# A nanobody against bacterial phosphoheptose isomerase

## The starting design and its pose

The starting design was a 118-residue nanobody (VHH) that sat against several loops of bacterial phosphoheptose isomerase, using all three CDRs and part of its framework. All structures here were computed, and every binding outcome is a prediction from those models, not a measurement.

Target sequence: MTDFNSLIIGELLEAQQTLEKFLSDESTIKSIEAAADLLVDSFKNEGKVMSCGNGGSHCDAMHFAEELTGRYRNDRPSIGAIAISDPSHISCVSNDYGFEYIFSRYLQGVGRKGDVLFALSTSGNSQNIINAIEVAKDKGIKVIALTGKDGGKMAGLADIEIRVPHFGYADRIQEIHIKVIHIIIQLIELKLGY

Starting nanobody: QVQLQESGGGLVQAGGSLRLSCAASGTTVRDNDTGWYRQAPGKEREFVATISTKGNTYYADSVKGRFTISRDNAKNTVYLQMNSLKPEDTAVYYCAVDDDTFGEREYWGQGTQVTVSS

Computed backbone of the complex, before any changes:
């Protein structure tokens, strides 16, 4: 019989421990500020950010973009961001080329040198994310990657990687990713003088 | 279609050893993160061990030093060597594969029972 009280506490304690482990890595903390700096540099030079992810990481990619174009905490001008999420595009590309190309093909058409790709993969092994990173590199688009575990196949590919060192269920990784997203947005606002 | 079949479970005395196997089809253990989870009666399924696409291994604190995950790419099989077993290790053990070819997909085996008697 499942003791639901103990289950709930256990899940929350695991989440707490994941955050504690993430906080303990000074280089990861420095990478969060570096990500904000890279984005600020792009925005100051008329660039935009494009975000991509799968499943819950797709929700995070959309959340990231809407808090830049829309609002985070305080009023300020809209900041250029696009989540790669157009369902007509995704359907067409999946049908005609394959699901692994949905992000890279969008980036090929819409991305410009000086833009930034904000890519999320909890495993670091998502093929459609890896394909987007390769297109970004070819076009001179800087890459920020939010990953987990040991970074997977994506390790070493991004200009900046923020890695959550959790090796169980991916949801614990995604919980940290949304925290990092909010912090990056806050840093962008401060560094742009808002 | 991805299928995972665990084997090697059974009854063992405390201090003993077992080796679990997970034969995969429809996916490859070389190219995907694979791992073991366990679920004791009345408890949540918990992480035990994983082997990454790079071959790096990671373990839950409760099993470090006692359990070893490995794979045989030619047989498309992942193993869990369990030594110094304790009654607390009693659980159904599940094999899992994260196949990311078409996004992020988790596949699970049916589980194999491990019972450690005192």
């Amino acid at each position: 019989m499942t003791d639901f009280n103990s289950l709930i506490i256990g899940e929350l304690l695991e989440a707490q421990q994941t955050l504690e482990k993430f906080l303990s890595d000074e280089s990861t903390i420095k990478s969060i500020e570096a990500a904000a700096d890279l984005l600020v540099d792009s925005f100051k030079n008329e660039g935009k950010v494009m975000s991509c992810g799968n499943g819950g990481s797709h929700c995070d990619a959309m959340h990231f973009a809407e808090e830049l174009t829309g609002r985070y905490r305080n009023d300020r001008p809209s900041i250029g961001a696009i989540a790669i999420s157009d369902p007509s595009h995704i359907s067409c590309v999946s049908n005609d080329y394959g699901f692994e190309y949905i992000f890279s093909r969008y980036l090929q058409g819409v991305g410009r040198k000086g833009d930034v790709l904000f890519a999320l993969s909890t495993s670091g092994n998502s093929q459609n994310i890896i394909n987007a990173i390769e297109v970004a590199k070819d076009k001179g688009i800087k890459v920020i990657a939010l990953t987990g575990k040991d970074g997977g196949k994506m390790a070493g590919l991004a200009d900046i990687e923020i890695r959550v060192p959790h090796f169980g269920y991916a949801d614990r990784i995604q919980e940290i990713h949304i925290k990092v997203i909010h912090i990056i947005i806050q840093l962008i606002e401060l560094k742009l003088g808002y | 279609q991805v299928q995972l079949q665990e084997s090697g479970g059974g009854l063992v005395q405390a201090g003993g050893s077992l080796r679990l196997s997970c034969a995969a089809s429809g996916t490859t253990v070389r190219d995907n993160d694979t791992g073991w989870y366990r679920q004791a009666p009345g408890k949540e399924r918990e992480f035990v061990a994983t082997i990454s696409t790079k071959g790096n291994t990671y373990y839950a604190d409760s099993v470090k030093g006692r359990f070893t995950i490995s794979r045989d790419n030619a047989k498309n099989t992942v193993y869990l060597q369990m030594n110094s077993l304790k009654p607390e290790d009693t659980a159904v053990y599940y094999c899992a594969v994260d196949d990311d070819t078409f996004g992020e997909r988790e596949y699970w085996g049916q589980g194999t029972q491990v019972t450690v008697s005192s």

Numbering is sequential along each chain, not an antibody scheme. The binder's Y37, F47, T50, Y58 and W108 covered the target's F167–Y169 loop. In CDR2, S52, K54 and N56 hydrogen-bonded to target D150. Binder D33 and D98 formed salt bridges with target K149, while CDR3 followed the target's T122–Q127 stretch and reached target F99.

Each candidate carried mutations in the binder and was compared with the baseline, the best design up to that point.

## CDR1 and CDR2 along the target's loops

The binding prediction for D33Y+Y58R was a large loss. The model could not place this candidate reliably, so its new contacts are unknown. D33 had bonded to target N125 and K149, and Y58 had rested against target D150 and F167. A bulky ring replacing an acid, or a charge replacing an aromatic, could each have been responsible.

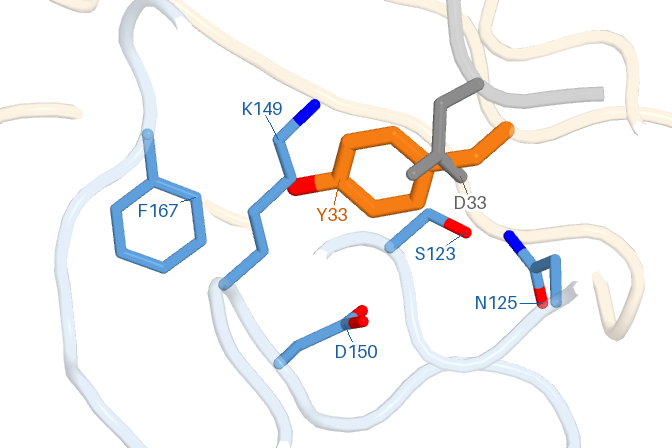
D33Y near target N125 and K149, with the old side chain gray, the new one orange and target residues blue. Throughout, dashed lines are the polar contacts of just the one model drawn; some don't hold up in repeat predictions, and the text doesn't count them.

The R30S+T53I variant was predicted to bind better, and it became the baseline. Position 30 in CDR1 had no stable contact in either form. In CDR2, T53 had only grazed the target, whereas I53 lay against target N125 and K153. A nonpolar side chain plausibly suits the hydrocarbon stem of that lysine, although the mutations were not separated. Binder D31 lost its backbone hydrogen bond to target K153.

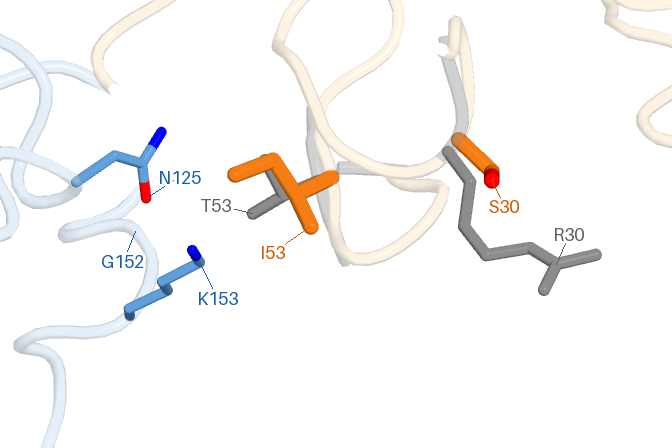
R30S+T53I, with target N125, G152 and K153.

## The acidic residues facing K149 and its neighbors

The computed outcome of D98E+E104D was a gain in binding, and both CDR3 mutations were carried forward. Each kept the charge and changed the reach. The longer E98 still paired with target K149, and the shorter D104 still hydrogen-bonded to target S126. Framework R45 gained a backbone hydrogen bond to target Y169, so the new lengths may have let the binder settle more comfortably.

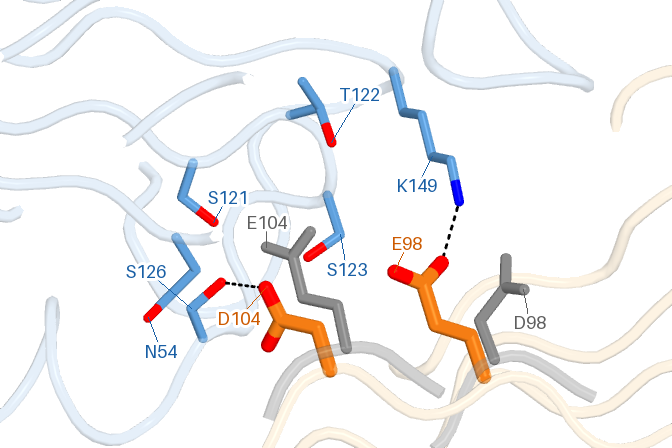
D98E+E104D, with target T122, S123, S126 and K149.

In the model, D31N+D33N appeared neutral, and the baseline stayed. Position 31 remained marginal beside target K153. N33 gave up the aspartate's hydrogen bond to target N125 and salt bridge to target K149, while framework G42 gained a backbone bond to target T2. The charge at 33 thus seemed dispensable, perhaps because binder E98 also served that lysine.

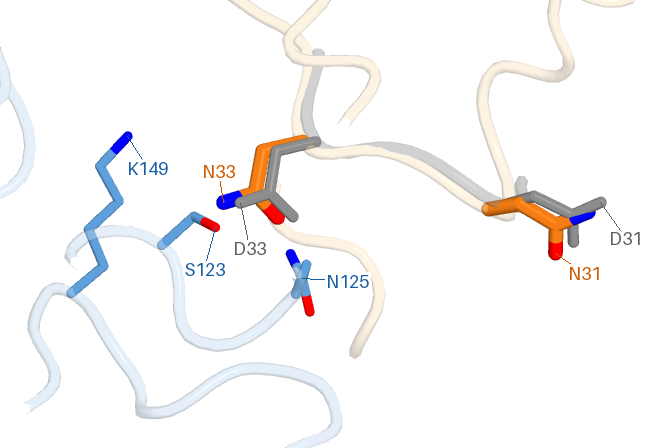
D31N+D33N, with target S123, N125 and K149.

## The CDR3 tip

The prediction for D31V+G103T was a loss. V31 skimmed target K153 much as D31 had, and T103 lost the glycine's faint contact with target F99. Binder K54 settled against target D150, but R45 lost its backbone bond to target Y169. These shifts explain little, though a branched residue may have restricted a turn that glycine allowed.

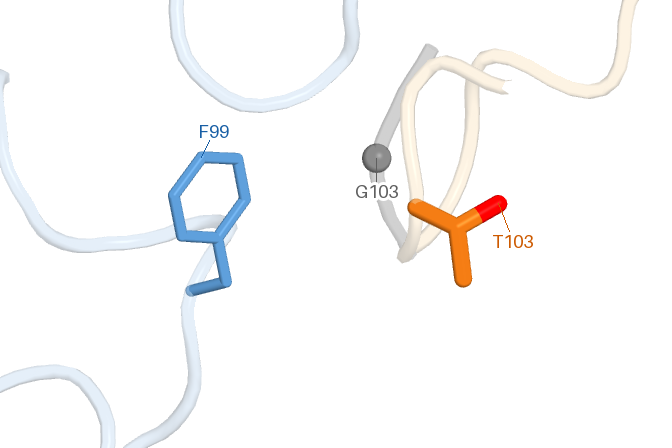
G103T beside target F99.

The T101P+F102D variant was expected to bind worse. Both original residues had touched the target only lightly, T101 near its E100 and Q127, and F102 near its F99 and E100. P101 made no lasting contact, D102 lay against target N54, and the pose shifted. The bonds from binder R45 to target Y169 and binder D104 to target S126 disappeared. Stiffening the tip and swapping its ring for an acid may have redirected the loop.

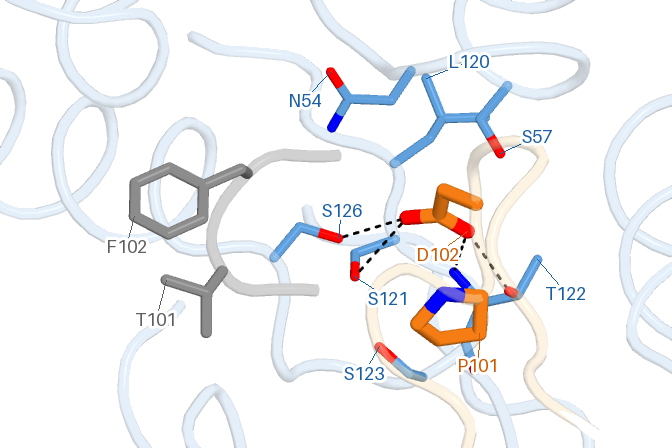
T101P+F102D near target N54 and S121–S123, with the old binder laid onto the new pose.

## CDR2 and the target's S123–Q127 loop

The modeled outcome of I53F+Y58R was a large loss of binding. No dependable pose emerged to show what replaced I53 against target K153, or Y58 against target D150 and F167. Y58R had now featured in both unplaceable candidates, which casts suspicion on arginine there without clearing its partner mutations.

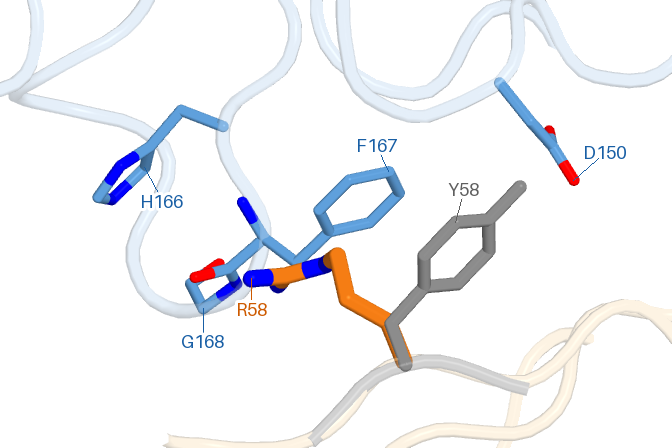
Y58R near target D150 and F167, with the variant laid onto the earlier design's pose.

By prediction, S52N+D100L compromised binding severely, again leaving the pose uncertain. S52 had hydrogen-bonded to target D150, and D100 had bonded to target S123 while lying along N125 and S126. Asparagine may have been too long for the first site, or leucine too bulky and nonpolar for the second.

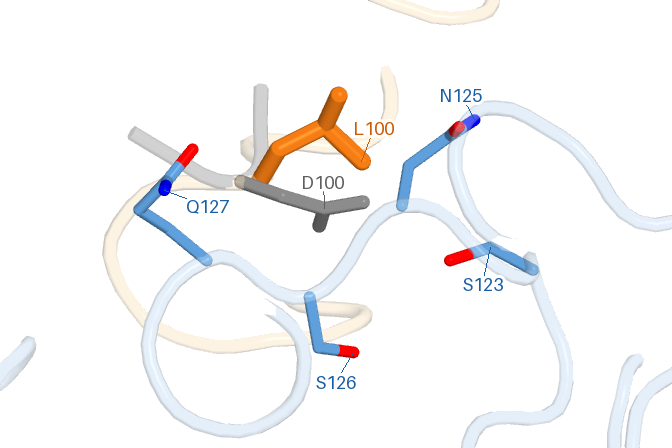
D100L beside target S123 and N125–Q127.

The binding call for I53V+D100G was a predicted gain, making this candidate the baseline. The smaller V53 kept the contact with target K153. G100 gave up the aspartate's contacts and made a backbone-to-backbone hydrogen bond with target Q127, and binder D104 took over the bond to target S123. Binder D31 regained its backbone bond to target K153, while binder K54 lost a bond to target G152 but leaned against D150. Removing the side chain at 100 may have let CDR3 fit the loop more closely.

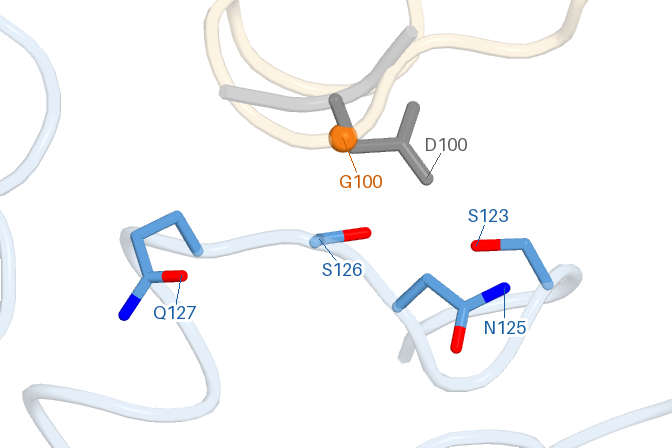
D100G beside target S123 and N125–Q127.

## CDR3 and the F167 patch

The E98Y+G103L variant was predicted to bind far worse. Y98 could not replace the salt bridge and hardly reached target K149. L103 met target N54, which the glycine had only brushed. Binder G100 gained a backbone bond to target S126, but binder D33 and E44 came near the like charges of target D150 and E11. Binder D31 and F47 also lost hold of target K153 and G168, respectively. Lost charge pairing and crowding of CDR3 are both plausible causes.

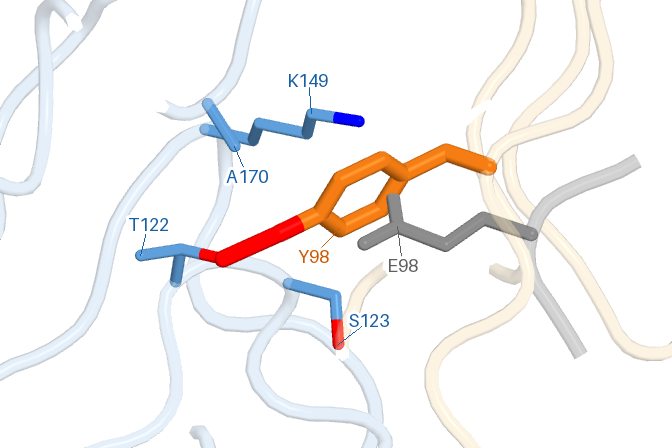
E98Y near target T122, S123 and K149.

The computed outcome of T50P+F102W was a large loss. W102 made fuller contact with target F99 than F102 had, and binder D104 nestled against target S126. However, P50 largely withdrew from target F167, binder F47 left target F167 and G168, and binder R45 lost a hydrogen bond to target Y169. Proline may have distorted the strand supporting this patch, outweighing any benefit at the tip.

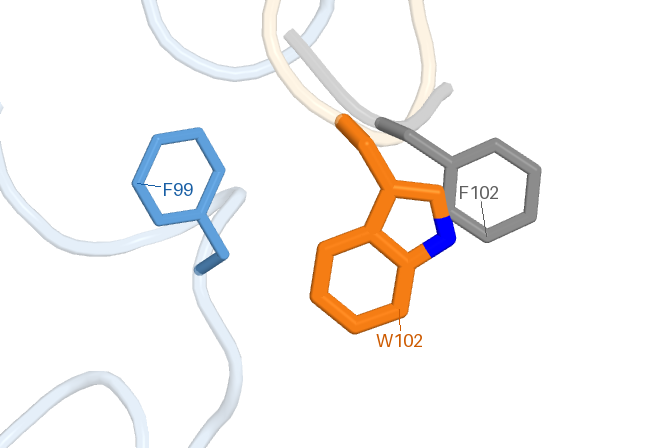
F102W beside target F99.

In the model, E98D+G103R appeared to compromise binding heavily. D98 kept the salt bridge to target K149, while R103 made no stable contact where glycine had skirted target N54, F99, S126 and Q127. The contacts do not explain so large a drop. The shorter acid may have contributed, but every replacement of G103 had come in a losing candidate, suggesting a need for glycine's flexibility or small size.

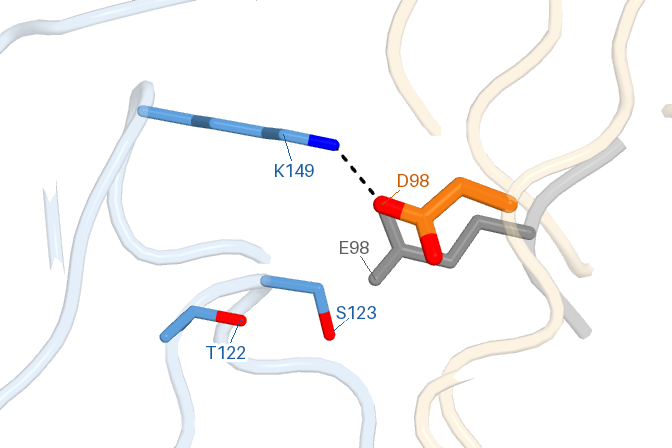
E98D near target T122, S123 and K149.

The prediction for Y58N+E98Y was a large loss. N58 stayed against target F167 but no longer covered D150, and binder K54 slipped off target G152. Y98 again forfeited the salt bridge to target K149. That shared feature of the E98Y candidates points toward the missing acid, though E98Y was never tested alone.

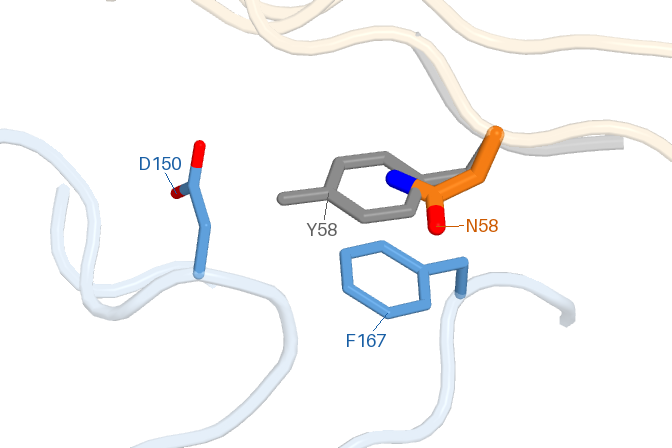
Y58N beside target D150 and F167.

The Y58G+F102V variant was expected to bind about equally, and it was not adopted. G58 lost most of the tyrosine's contact with target D150 and F167, and binder W108 left target Y169. V102 sat more firmly against target F99 than F102 had and added a backbone-to-backbone bond with target N128. These effects may have offset each other, or Y58 may have mattered less than its contacts implied.

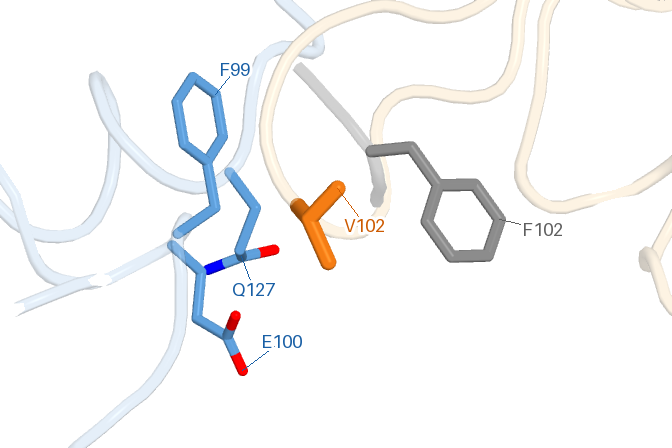
F102V near target F99, E100 and Q127.

## Contacts around Q127, D150 and K153

The modeled outcome of G100Y+F102Y was a large loss of binding. Y102 remained as peripheral to target F99 as F102 had been. Y100 lay against target S123 and N125, but the backbone bond to target Q127 disappeared, along with binder D104's bond to target S123. The ring probably occupied space needed for those polar contacts.

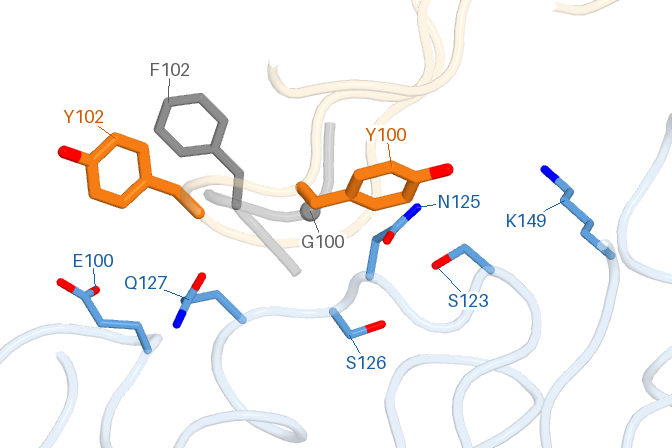
G100Y+F102Y, with target E100, S123, N125 and Q127.

By prediction, D31L+Y58W weakened binding. L31 kept the backbone bond to target K153, and W58 covered target D150 and F167 as tyrosine had. The contacts leave this result unexplained, though losing an acid near a lysine or fitting a larger ring could carry a cost.

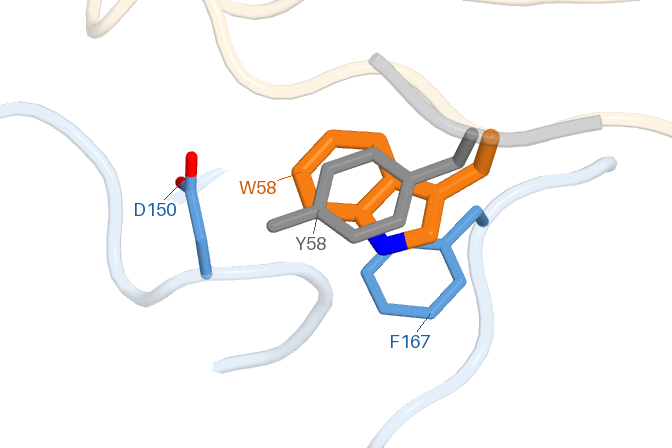
Y58W beside target D150 and F167.

The binding call for V53T+G100D, which restored both starting residues, was a large predicted loss. T53 only grazed target K153, where valine had made solid contact. D100 kept the backbone bond to target Q127 and bonded to target S123, while binder D104 lost its own bond to that serine. This supported valine and glycine as a pair, without showing which mattered more.

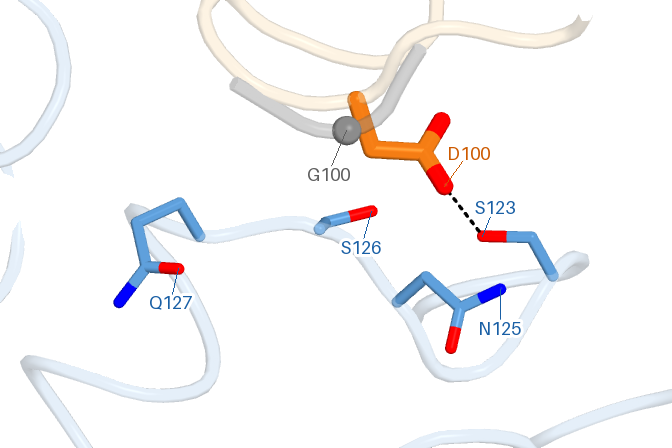
G100D beside target S123 and N125–Q127.

## The final design and what the target wants

The best design was the baseline established by I53V+D100G. Relative to the start it carried R30S+T53V+D98E+D100G+E104D, and it was predicted to bind far better, with a confidently modeled interface.

Final nanobody: QVQLQESGGGLVQAGGSLRLSCAASGTTVSDNDTGWYRQAPGKEREFVATISVKGNTYYADSVKGRFTISRDNAKNTVYLQMNSLKPEDTAVYYCAVEDGTFGDREYWGQGTQVTVSS

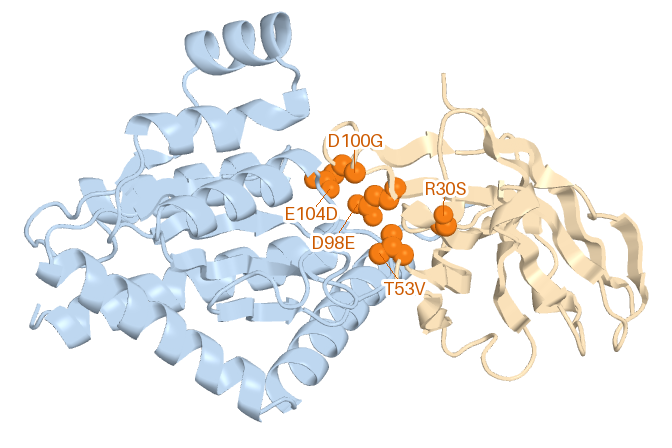
The final complex, with the target pale blue, the binder pale orange and side chains that differ from the start as orange spheres.

The predictions favor an acid at binder position 98, with glutamate the preferred partner for target K149, and a compact nonpolar residue at 53 against target K153. Along the target's S123–Q127 loop, they favor glycine at 100 and aspartate at 104, combining a backbone bond to Q127 with bonds to S123 and S126. They also favor retaining G103.

The rest of the modeled interface rested on binder S52, K54 and N56 bonding to target D150, and on Y37, R45, F47, T50, Y58 and W108 meeting the target's F167–Y169 loop. Asparagine at 31 and 33 was tolerated, as was glycine at 58 together with valine at 102.

The predictions argue against bulky residues at 100, larger residues at 103, tyrosine at 98, arginine at 58 and proline at 50 or 101. Because every mutation was tested with a partner, these preferences remain inferences, firmest where a pattern recurred.